# Side-chain swaps in a minibinder against a DUF4258 domain protein

A histidine on a β-strand marks the binding site of the target, a DUF4258 domain-containing protein from a Chloroflexota bacterium. It has hydrophobic residues for neighbours and an arginine two positions along. The binder is a helical protein of 93 residues.

Target sequence: MWAASNTKHVDRDHAERGITRDDVNEVLNDPRRIETTEVRKGTEHHAVTGSTRNGRVLFIIWVDHPDGRFPVHARRAGRKLAKEYFR

Starting binder: SDFYYFLEIVKKMPPEQAFVLFEILFEDDDKEENLDFIVELIKILANWFKTGKLKDPEIRKKLIKYIKEIIKSLDDKEQKKELKSILKFLKSL

Co-folded model of the target and the binder:
């Protein structure tokens, strides 16, 4: 789930072709998602590959936040991650 | 759309956490598709060395190595120029 307040102002014209907050939430709640934790020098990041309800496979990175899971990056899954998801 | 949103989030992250995010994105098989984001992330990290928010010499050393590799992958002349300037700055510390 996305933490806290609304976006601060990025031009929303780009949202039409991009990844929405609903897309991210669908992936993070995908019961078939693949989730791993990357820990480097005591810093923890959670990498998720999962699907939206309409079948887009995404790669999400989130971190812990007092309000829950806080996404810090999202993109379409590449070929390797998509293969792994559908295996 | 989400490009600028995530850059603003990164600016509020602890520097060490932002650097780990950078490493994960750089090591990803699809890093070429996100080169523009990676370049902007480098600018944020470099600015933190400039302002003193980030001081870790091991992060600086690693960032120098990563920037050299990213320059080899870039086609955009202005992005190359920007990264070469950042590289010179980081080496001067």
């Amino acid at each position: 789930m996305w933490a806290a307040s609304n976006t601060k102002h990025v031009d929303r014209d780009h949202a039409e072709r991009g990844i929405t907050r609903d897309d991210v939430n669908e992936v993070l709640n995908d019961p078939r998602r693949i989730e791993t934790t990357e820990v480097r020098k005591g810093t923890e990041h959670h990498a998720v590959t999962g699907s939206t309800r309409n079948g887009r496979v995404l790669f999400i990175i989130w971190v812990d936040h007092p309000d829950g899971r806080f996404p810090v990056h999202a993109r379409r899954a590449g070929r390797k991650l998509a293969k792994e998801y559908f295996r | 759309s989400d490009f600028y949103y995530f850059l603003e989030i990164v600016k509020k992250m602890p520097p060490e956490q932002a650097f780990v995010l950078f490493e994960i994105l750089f090591e990803d098989d699809d890093k070429e598709e996100n080169l523009d984001f990676i370049v902007e992330l480098i600018k944020i990290l470099a600015n933190w060395f400039k302002t003193g928010k980030l001081k870790d010499p091991e992060i600086r050393k690693k960032l120098i190595k990563y920037i050299k590799e990213i320059i080899k992958s870039l086609d955009d002349k202005e992005q190359k120029k920007e990264l070469k300037s950042i590289l010179k700055f980081l080496k001067s510390l």

That histidine, target His73, initially touches binder Phe6, Leu25 and Phe37. Binder helices 1 and 2 cover target Ile61, Phe70 and Val72, while acidic binder residues pair with target Arg40, Arg75 and Lys80. All structures and outcomes here are computed, and none is measured in a laboratory. Each mutant is built on and compared with the current lead, the best design up to that point, and swaps always refer to the binder.

## p.Asn34Asp

The swap p.Asn34Asp, in helix 3, greatly improves predicted binding. Asn34 only rests against target Arg75. Asp34 keeps that contact, forms a salt bridge with the arginine and hydrogen-bonds to target His73. The two side chains are nearly the same size, so the gain probably comes from placing a negative charge beside these partners. This mutant becomes the current lead.

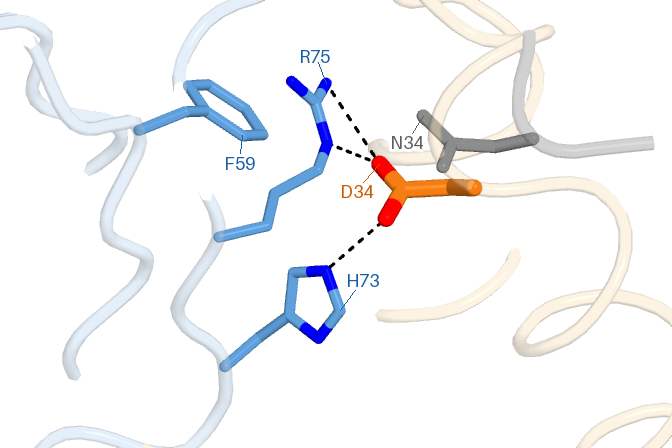
The p.Asn34Asp site, with the old side chain in gray, the new one in orange, and target Phe59, His73 and Arg75 in blue. Each close-up shows one of several predicted models, with close polar atoms joined by dashes; only those that persist from model to model count as bonds in the text.

## p.Tyr4Leu

Predicted binding is essentially unchanged by p.Tyr4Leu in helix 1. Neither the aromatic ring nor the smaller leucine makes a lasting contact with the target, which suggests that the interface has little to gain or lose from the exchange. Tyr4 stays.

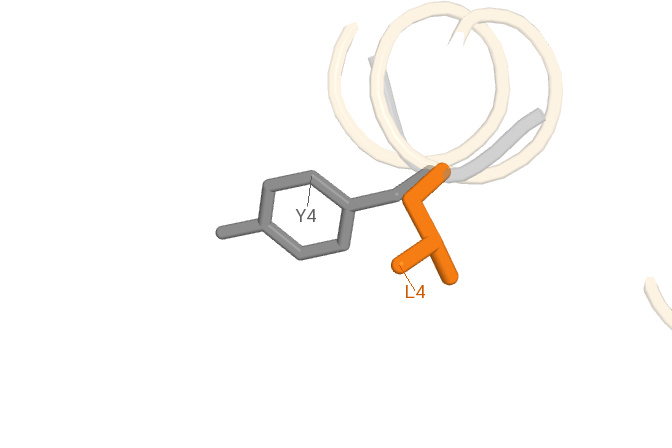
The p.Tyr4Leu site, with the old binder overlaid on the new pose and no target residue near enough to draw.

## p.Val20Gln and p.Asp76Lys

Together, p.Val20Gln in helix 2 and p.Asp76Lys in a loop reduce predicted binding. Val20 lies against target Arg40 and His45, and Gln20 keeps both contacts while adding a hydrogen bond to the Arg40 backbone. Position 76 has no stable target contact with either charge. The contacts do not explain the loss, and this mutant cannot assign it to one swap. Neither is kept.

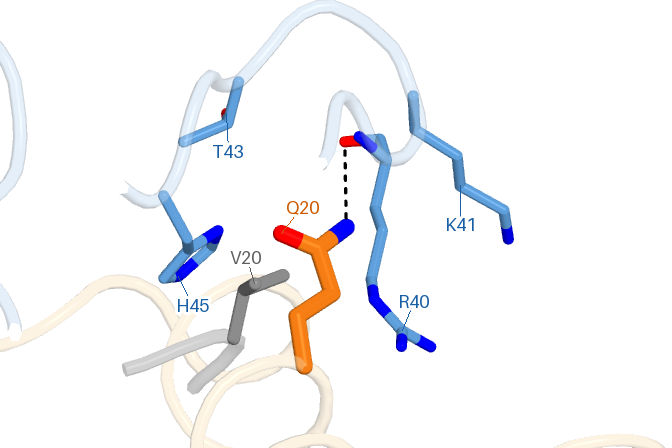
The p.Val20Gln site with target Arg40, Lys41, Thr43 and His45.

## p.Leu25Ala and p.Phe37Arg

Combining p.Leu25Ala in helix 2 with p.Phe37Arg in helix 3 sharply reduces predicted binding. In the current lead, Leu25 touches target Ile61 and His73, and Phe37 also lies against His73. The mutant cannot be placed reliably, so its contacts are unknown. Lost hydrophobic bulk and a new positive charge near target Arg75 are both plausible causes. The pair is dropped.

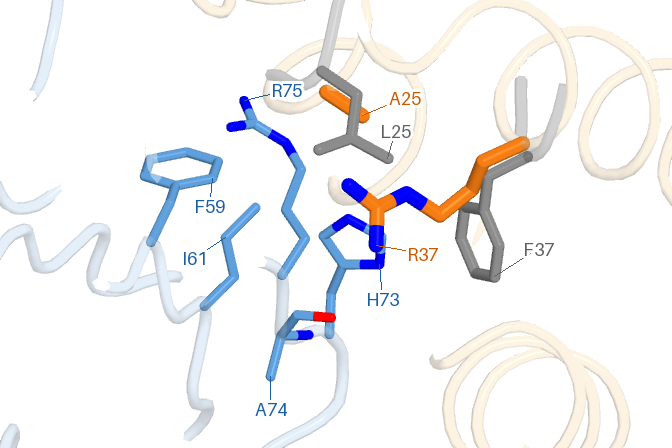
The p.Leu25Ala and p.Phe37Arg mutant overlaid on the earlier design's pose, with target Phe59, Ile61, His73, Ala74 and Arg75.

## p.Asp28Ser

The loop swap p.Asp28Ser improves predicted binding. Asp28 touches target Phe59 and forms a salt bridge with target Arg75, whereas Ser28 only grazes the arginine. Binder Asp30 now pairs with Arg75 instead, giving up its packing against target Lys80 and its hydrogen bonds to the backbone of target Lys80 and Leu81. Removing one carboxylate may relieve charge crowding in this acidic loop and let a better-placed one take over. Ser28 joins Asp34 in the current lead.

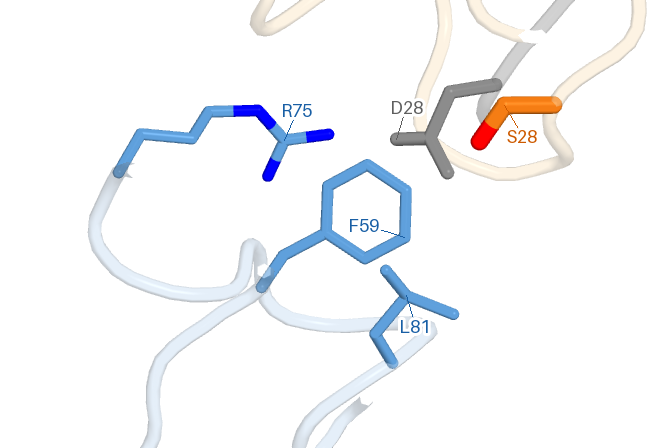
The p.Asp28Ser site with target Phe59, Arg75 and Leu81.

## p.Lys12Trp

With p.Lys12Trp in helix 1, predicted binding stays about the same. Neither lysine nor tryptophan holds a contact with the target, so the large ring apparently finds no surface to cover. A salt bridge appears elsewhere, between binder Asp56 and target Lys41, without evident benefit. Lys12 is retained.

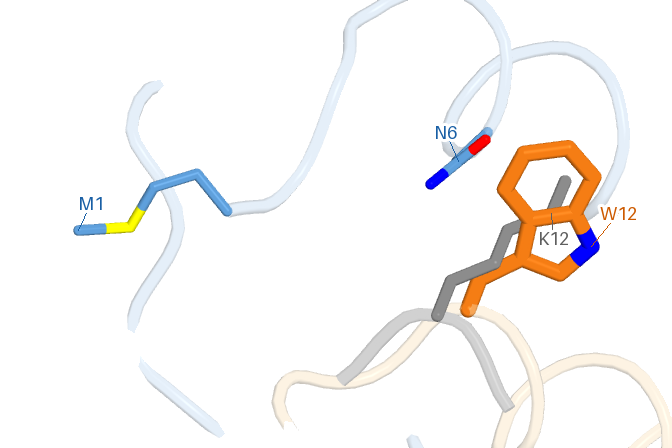
The p.Lys12Trp site with target Met1 and Asn6.

## p.Asp2Tyr and p.Tyr5Phe

The mutant carrying p.Asp2Tyr in the N-terminal loop and p.Tyr5Phe in helix 1 shows reduced predicted binding. Asp2 touches target Gly18 and Ile19 and hydrogen-bonds to the Ile19 backbone. Tyr2 lies against target Ile19 and Ala74 but lacks that bond, and Phe5 loses the contact Tyr5 makes with target His9. Either loss could be responsible, and both swaps are set aside.

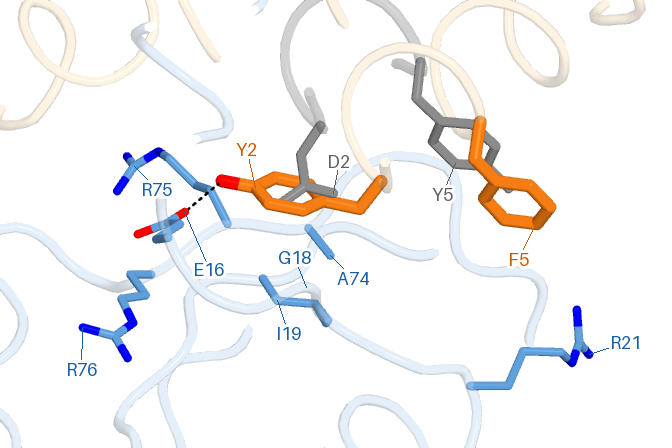
The p.Asp2Tyr and p.Tyr5Phe sites with target residues including Gly18, Ile19 and Ala74.

## p.Phe37Asn

In helix 3, p.Phe37Asn causes a large reduction in predicted binding. The phenylalanine ring rests on target His73, while asparagine only brushes His73 and target Glu16. The binder shifts: its Phe3 and Tyr4 gain contacts along target residues 18 to 20, but Phe6 leaves target Val72 and Ala74, and Met13 also leaves Val72. The ring therefore seems to help seat the binder over the hydrophobic patch. Phe37 stays.

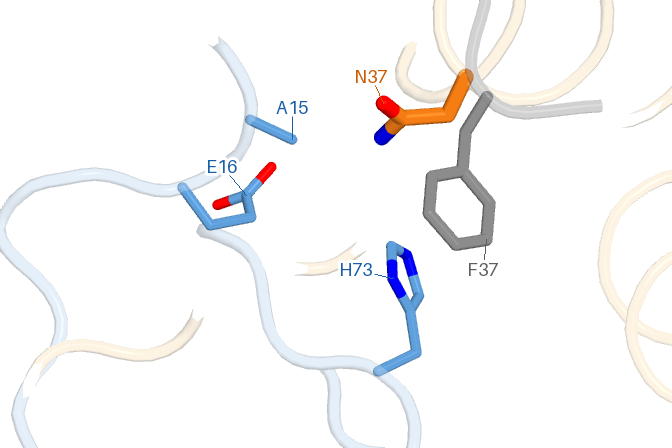
The p.Phe37Asn site with target Ala15, Glu16 and His73.

## p.Asp34Asn

Restoring the starting residue through p.Asp34Asn greatly reduces predicted binding. Asn34 hydrogen-bonds to target Arg75, but the salt bridge and the bond to target His73 disappear, as does the contact between binder Met13 and target Val72. A neutral amide appears to be a poor substitute for the carboxylate in the Ser28 background too. The current lead keeps Asp34.

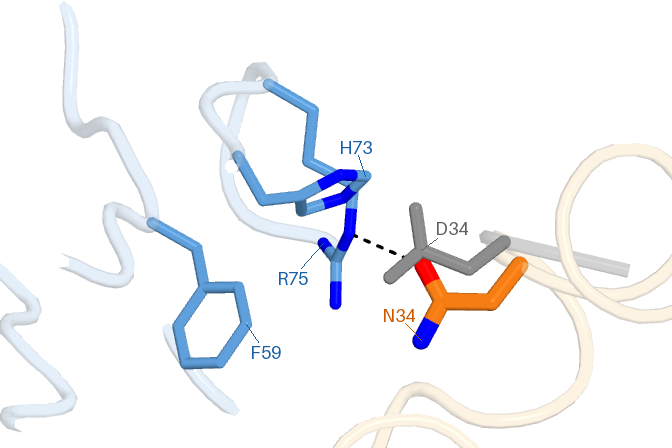
The p.Asp34Asn site with target Phe59, His73 and Arg75.

## p.Lys12His and p.Glu23Ser

When p.Lys12His in helix 1 accompanies p.Glu23Ser in helix 2, predicted binding is reduced. Position 12 has no persistent target contact before or after. Glu23 forms a salt bridge with target Arg40, which the short, neutral serine scarcely reaches. That lost pairing is the likelier cause, although the swaps are not tested separately. Neither is carried forward.

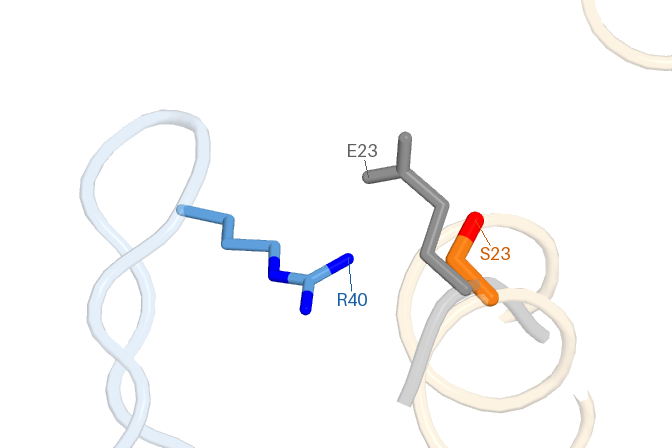
The p.Glu23Ser site with target Arg40.

## p.Asp2Gln and p.Tyr5Trp

Near the N-terminus, p.Asp2Gln and p.Tyr5Trp together reduce predicted binding by a wide margin. Gln2 loses the aspartate's hold on target Gly18 and Ile19, including the backbone hydrogen bond. Trp5 touches target Val10 in place of His9. Both mutants at this pair of positions lose the Ile19 bond and the His9 contact, so their separate importance is unresolved. Asp2 and Tyr5 remain.

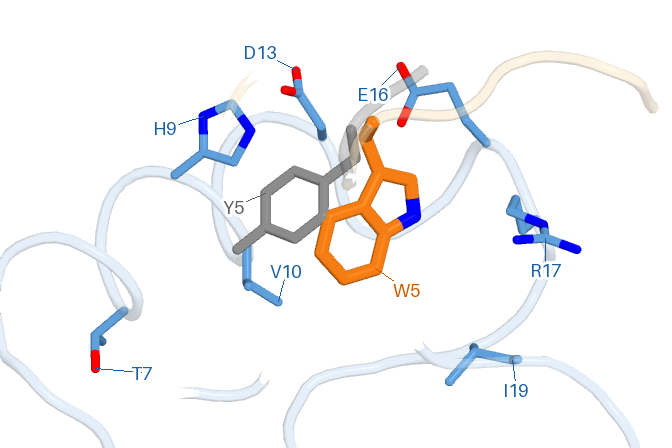
The p.Tyr5Trp site with target residues including Thr7, His9, Val10 and Asp13.

## p.Asp34Val

After p.Asp34Val in helix 3, predicted binding is much reduced. Valine still touches target Arg75 but can form neither the salt bridge nor the hydrogen bond to target His73. Binder Glu33 also loses contact with Arg75. Nonpolar contact alone appears insufficient at this polar spot, and the swap is discarded.

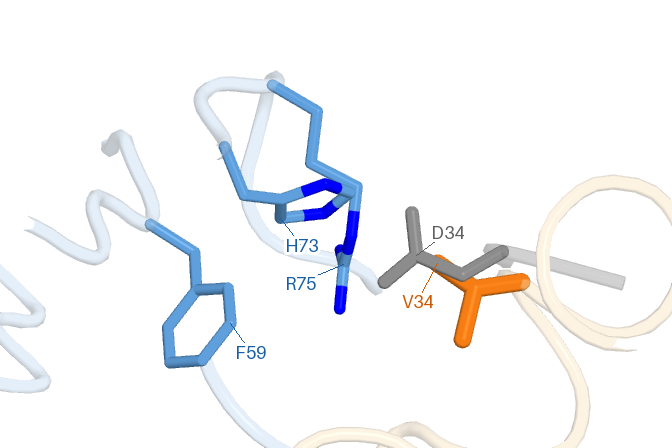
The p.Asp34Val site with target Phe59, His73 and Arg75.

## p.Asp34Tyr

An aromatic residue at the same position, p.Asp34Tyr, strongly reduces predicted binding. The carboxylate that engages target His73 and Arg75 is gone, and the modelled complex is too uncertain to show what replaces it. Tyrosine lacks the charge and may also be too bulky for the space. Asp34 stays.

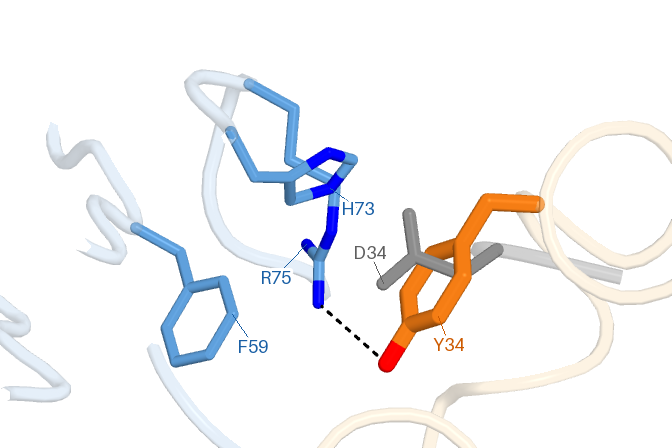
The p.Asp34Tyr site with target Phe59, His73 and Arg75.

## p.Asp30Ser

In the loop between helices 2 and 3, p.Asp30Ser reduces predicted binding. Asp30 forms a salt bridge with target Arg75, hydrogen-bonds to the backbone of target Gly78, and touches Gly78 and target Leu81. Ser30 keeps the Leu81 contact and hydrogen-bonds to Arg75, but loses the charge pairing and the hold on Gly78. Unlike at position 28, no other acidic residue takes up a new salt bridge, which may explain the different result. Asp30 is retained.

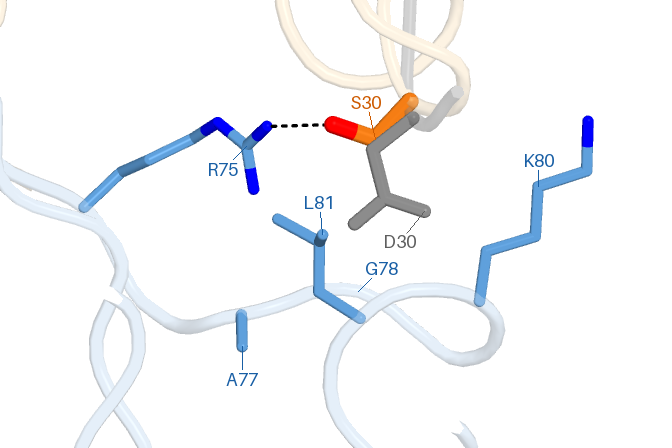
The p.Asp30Ser site with target Arg75, Ala77, Gly78, Lys80 and Leu81.

## p.Val20Gln

On its own, p.Val20Gln in helix 2 reduces predicted binding. Glutamine again preserves valine's contacts with target Arg40 and His45 and adds a hydrogen bond to the Arg40 backbone, while binder Asp30 gains packing against target Arg75. These contacts do not account for the decline. Possibly, confining a flexible polar chain costs more than the new bond returns. Val20 stays.

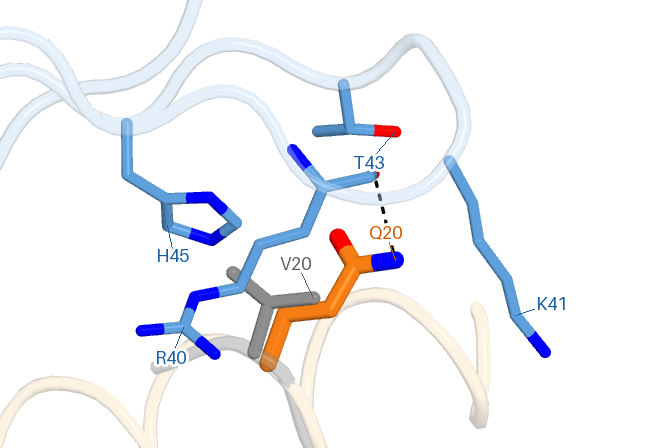
The single p.Val20Gln swap with target Arg40, Lys41, Thr43 and His45.

## p.Ile9Phe

The helix 1 swap p.Ile9Phe leaves predicted binding greatly reduced. Ile9 sits against target Phe70 and Val72. Phe9 keeps Phe70 but trades Val72 for target Asn6, and the binder moves on the target. The larger, rigid ring probably fits poorly in a space that suits a branched aliphatic chain. The swap is not kept.

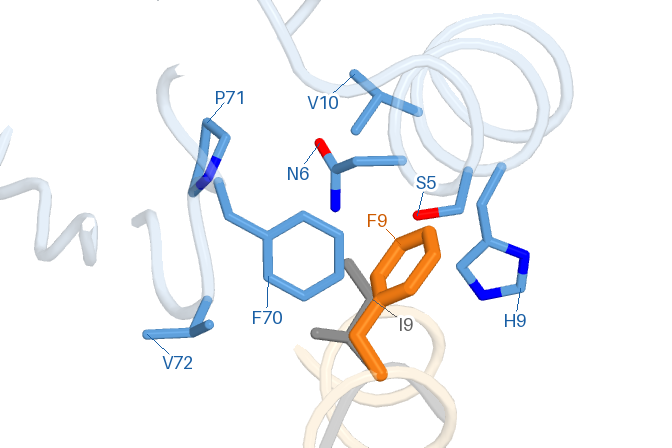
The p.Ile9Phe site with target residues including Asn6, Phe70, Pro71 and Val72.

## p.Ser1Asp

At the N-terminus, p.Ser1Asp makes no appreciable difference to predicted binding. Neither residue settles against the target, so the added negative charge seems to have no partner. The current lead keeps Ser1.

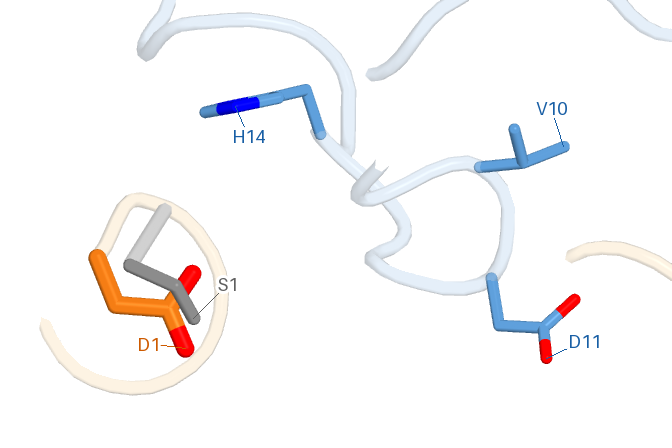
The p.Ser1Asp site with target Val10, Asp11 and His14.

## p.Glu16Lys and p.Lys77Glu

Two charge reversals, p.Glu16Lys in helix 2 and p.Lys77Glu in helix 5, together improve predicted binding. Glu16 has no stable target contact, whereas Lys16 lies against target Lys41. Binder Phe19 and Val20 also gain contact with Lys41, and Asp30 gains packing against target Arg75. Position 77 stays out of contact in both forms. Since two lysines carry like charges, any local benefit probably comes from packing around the hydrocarbon part of Lys41, though an indirect contribution from Glu77 cannot be excluded. Both swaps enter the current lead.

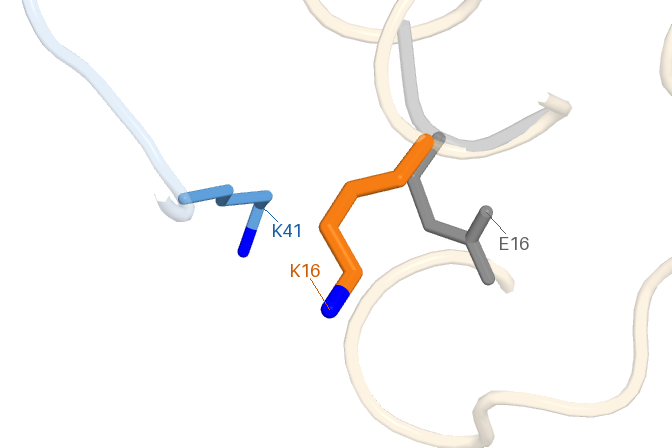
The p.Glu16Lys site with target Lys41.

## p.Asp34Gln

With p.Asp34Gln in helix 3, predicted binding is sharply reduced. Gln34 touches target Arg75 and hydrogen-bonds to both it and target His73, but the salt bridge is lost, along with the contact between binder Glu33 and Arg75. Hydrogen bonds to the same partners thus appear insufficient. Every alternative tried here lacks aspartate's negative charge, which is the simplest shared explanation. The swap is dropped.

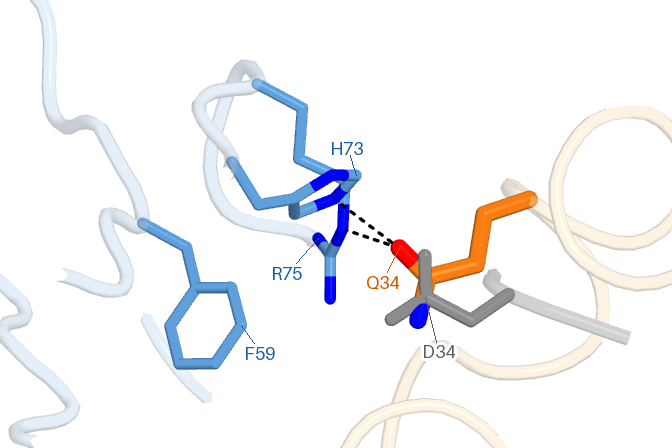
The p.Asp34Gln site with target Phe59, His73 and Arg75.

## The final design

The best design carries p.Glu16Lys, p.Asp28Ser, p.Asn34Asp and p.Lys77Glu. Its predicted binding is greatly improved over the starting binder, and its interface is modelled with confidence.

Final binder: SDFYYFLEIVKKMPPKQAFVLFEILFESDDKEEDLDFIVELIKILANWFKTGKLKDPEIRKKLIKYIKEIIKSLDDEEQKKELKSILKFLKSL

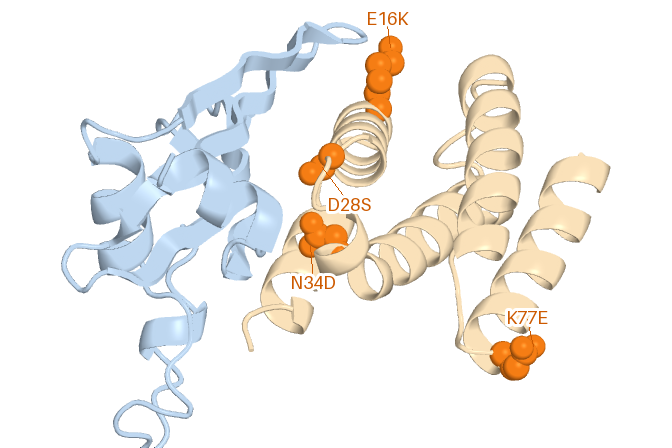
The whole final complex, with the target in pale blue, the binder in pale orange and the side chains that differ from the start as orange spheres.

## What the predictions favor against this target

The predictions favor precisely placed negative charge around target Arg75. The clearest preference is for aspartate at binder position 34, which engages both Arg75 and target His73, supported by Asp30 reaching Arg75 and the target Gly78 backbone. More acid is not always better, since serine is preferred to aspartate at position 28. Binder Glu23 and Glu27 pair with target Arg40, and Asp2 bonds to the backbone of target Ile19. The support for Glu23 and Asp2 comes only from double mutants, and Glu27 is untested.

In the middle of the site, the predictions favor hydrophobic side chains of matching shape: binder Phe37 on target His73, and Ile9 on target Phe70 and Val72. Binder Phe6, Met13, Leu21 and Leu25 complete this surface, though none is swapped alone. Beside target Arg40 and Lys41, compact Val20 is preferred to glutamine, and Lys16 is favored when introduced with Glu77.

The changes to avoid are neutral residues at binder positions 34 and 30, a small polar residue at 37, a bulky ring at 9, and the joint replacement of Asp2 and Tyr5. The single swaps at positions 1, 4 and 12, where neither old nor new side chain engages the target, offer no predicted gain.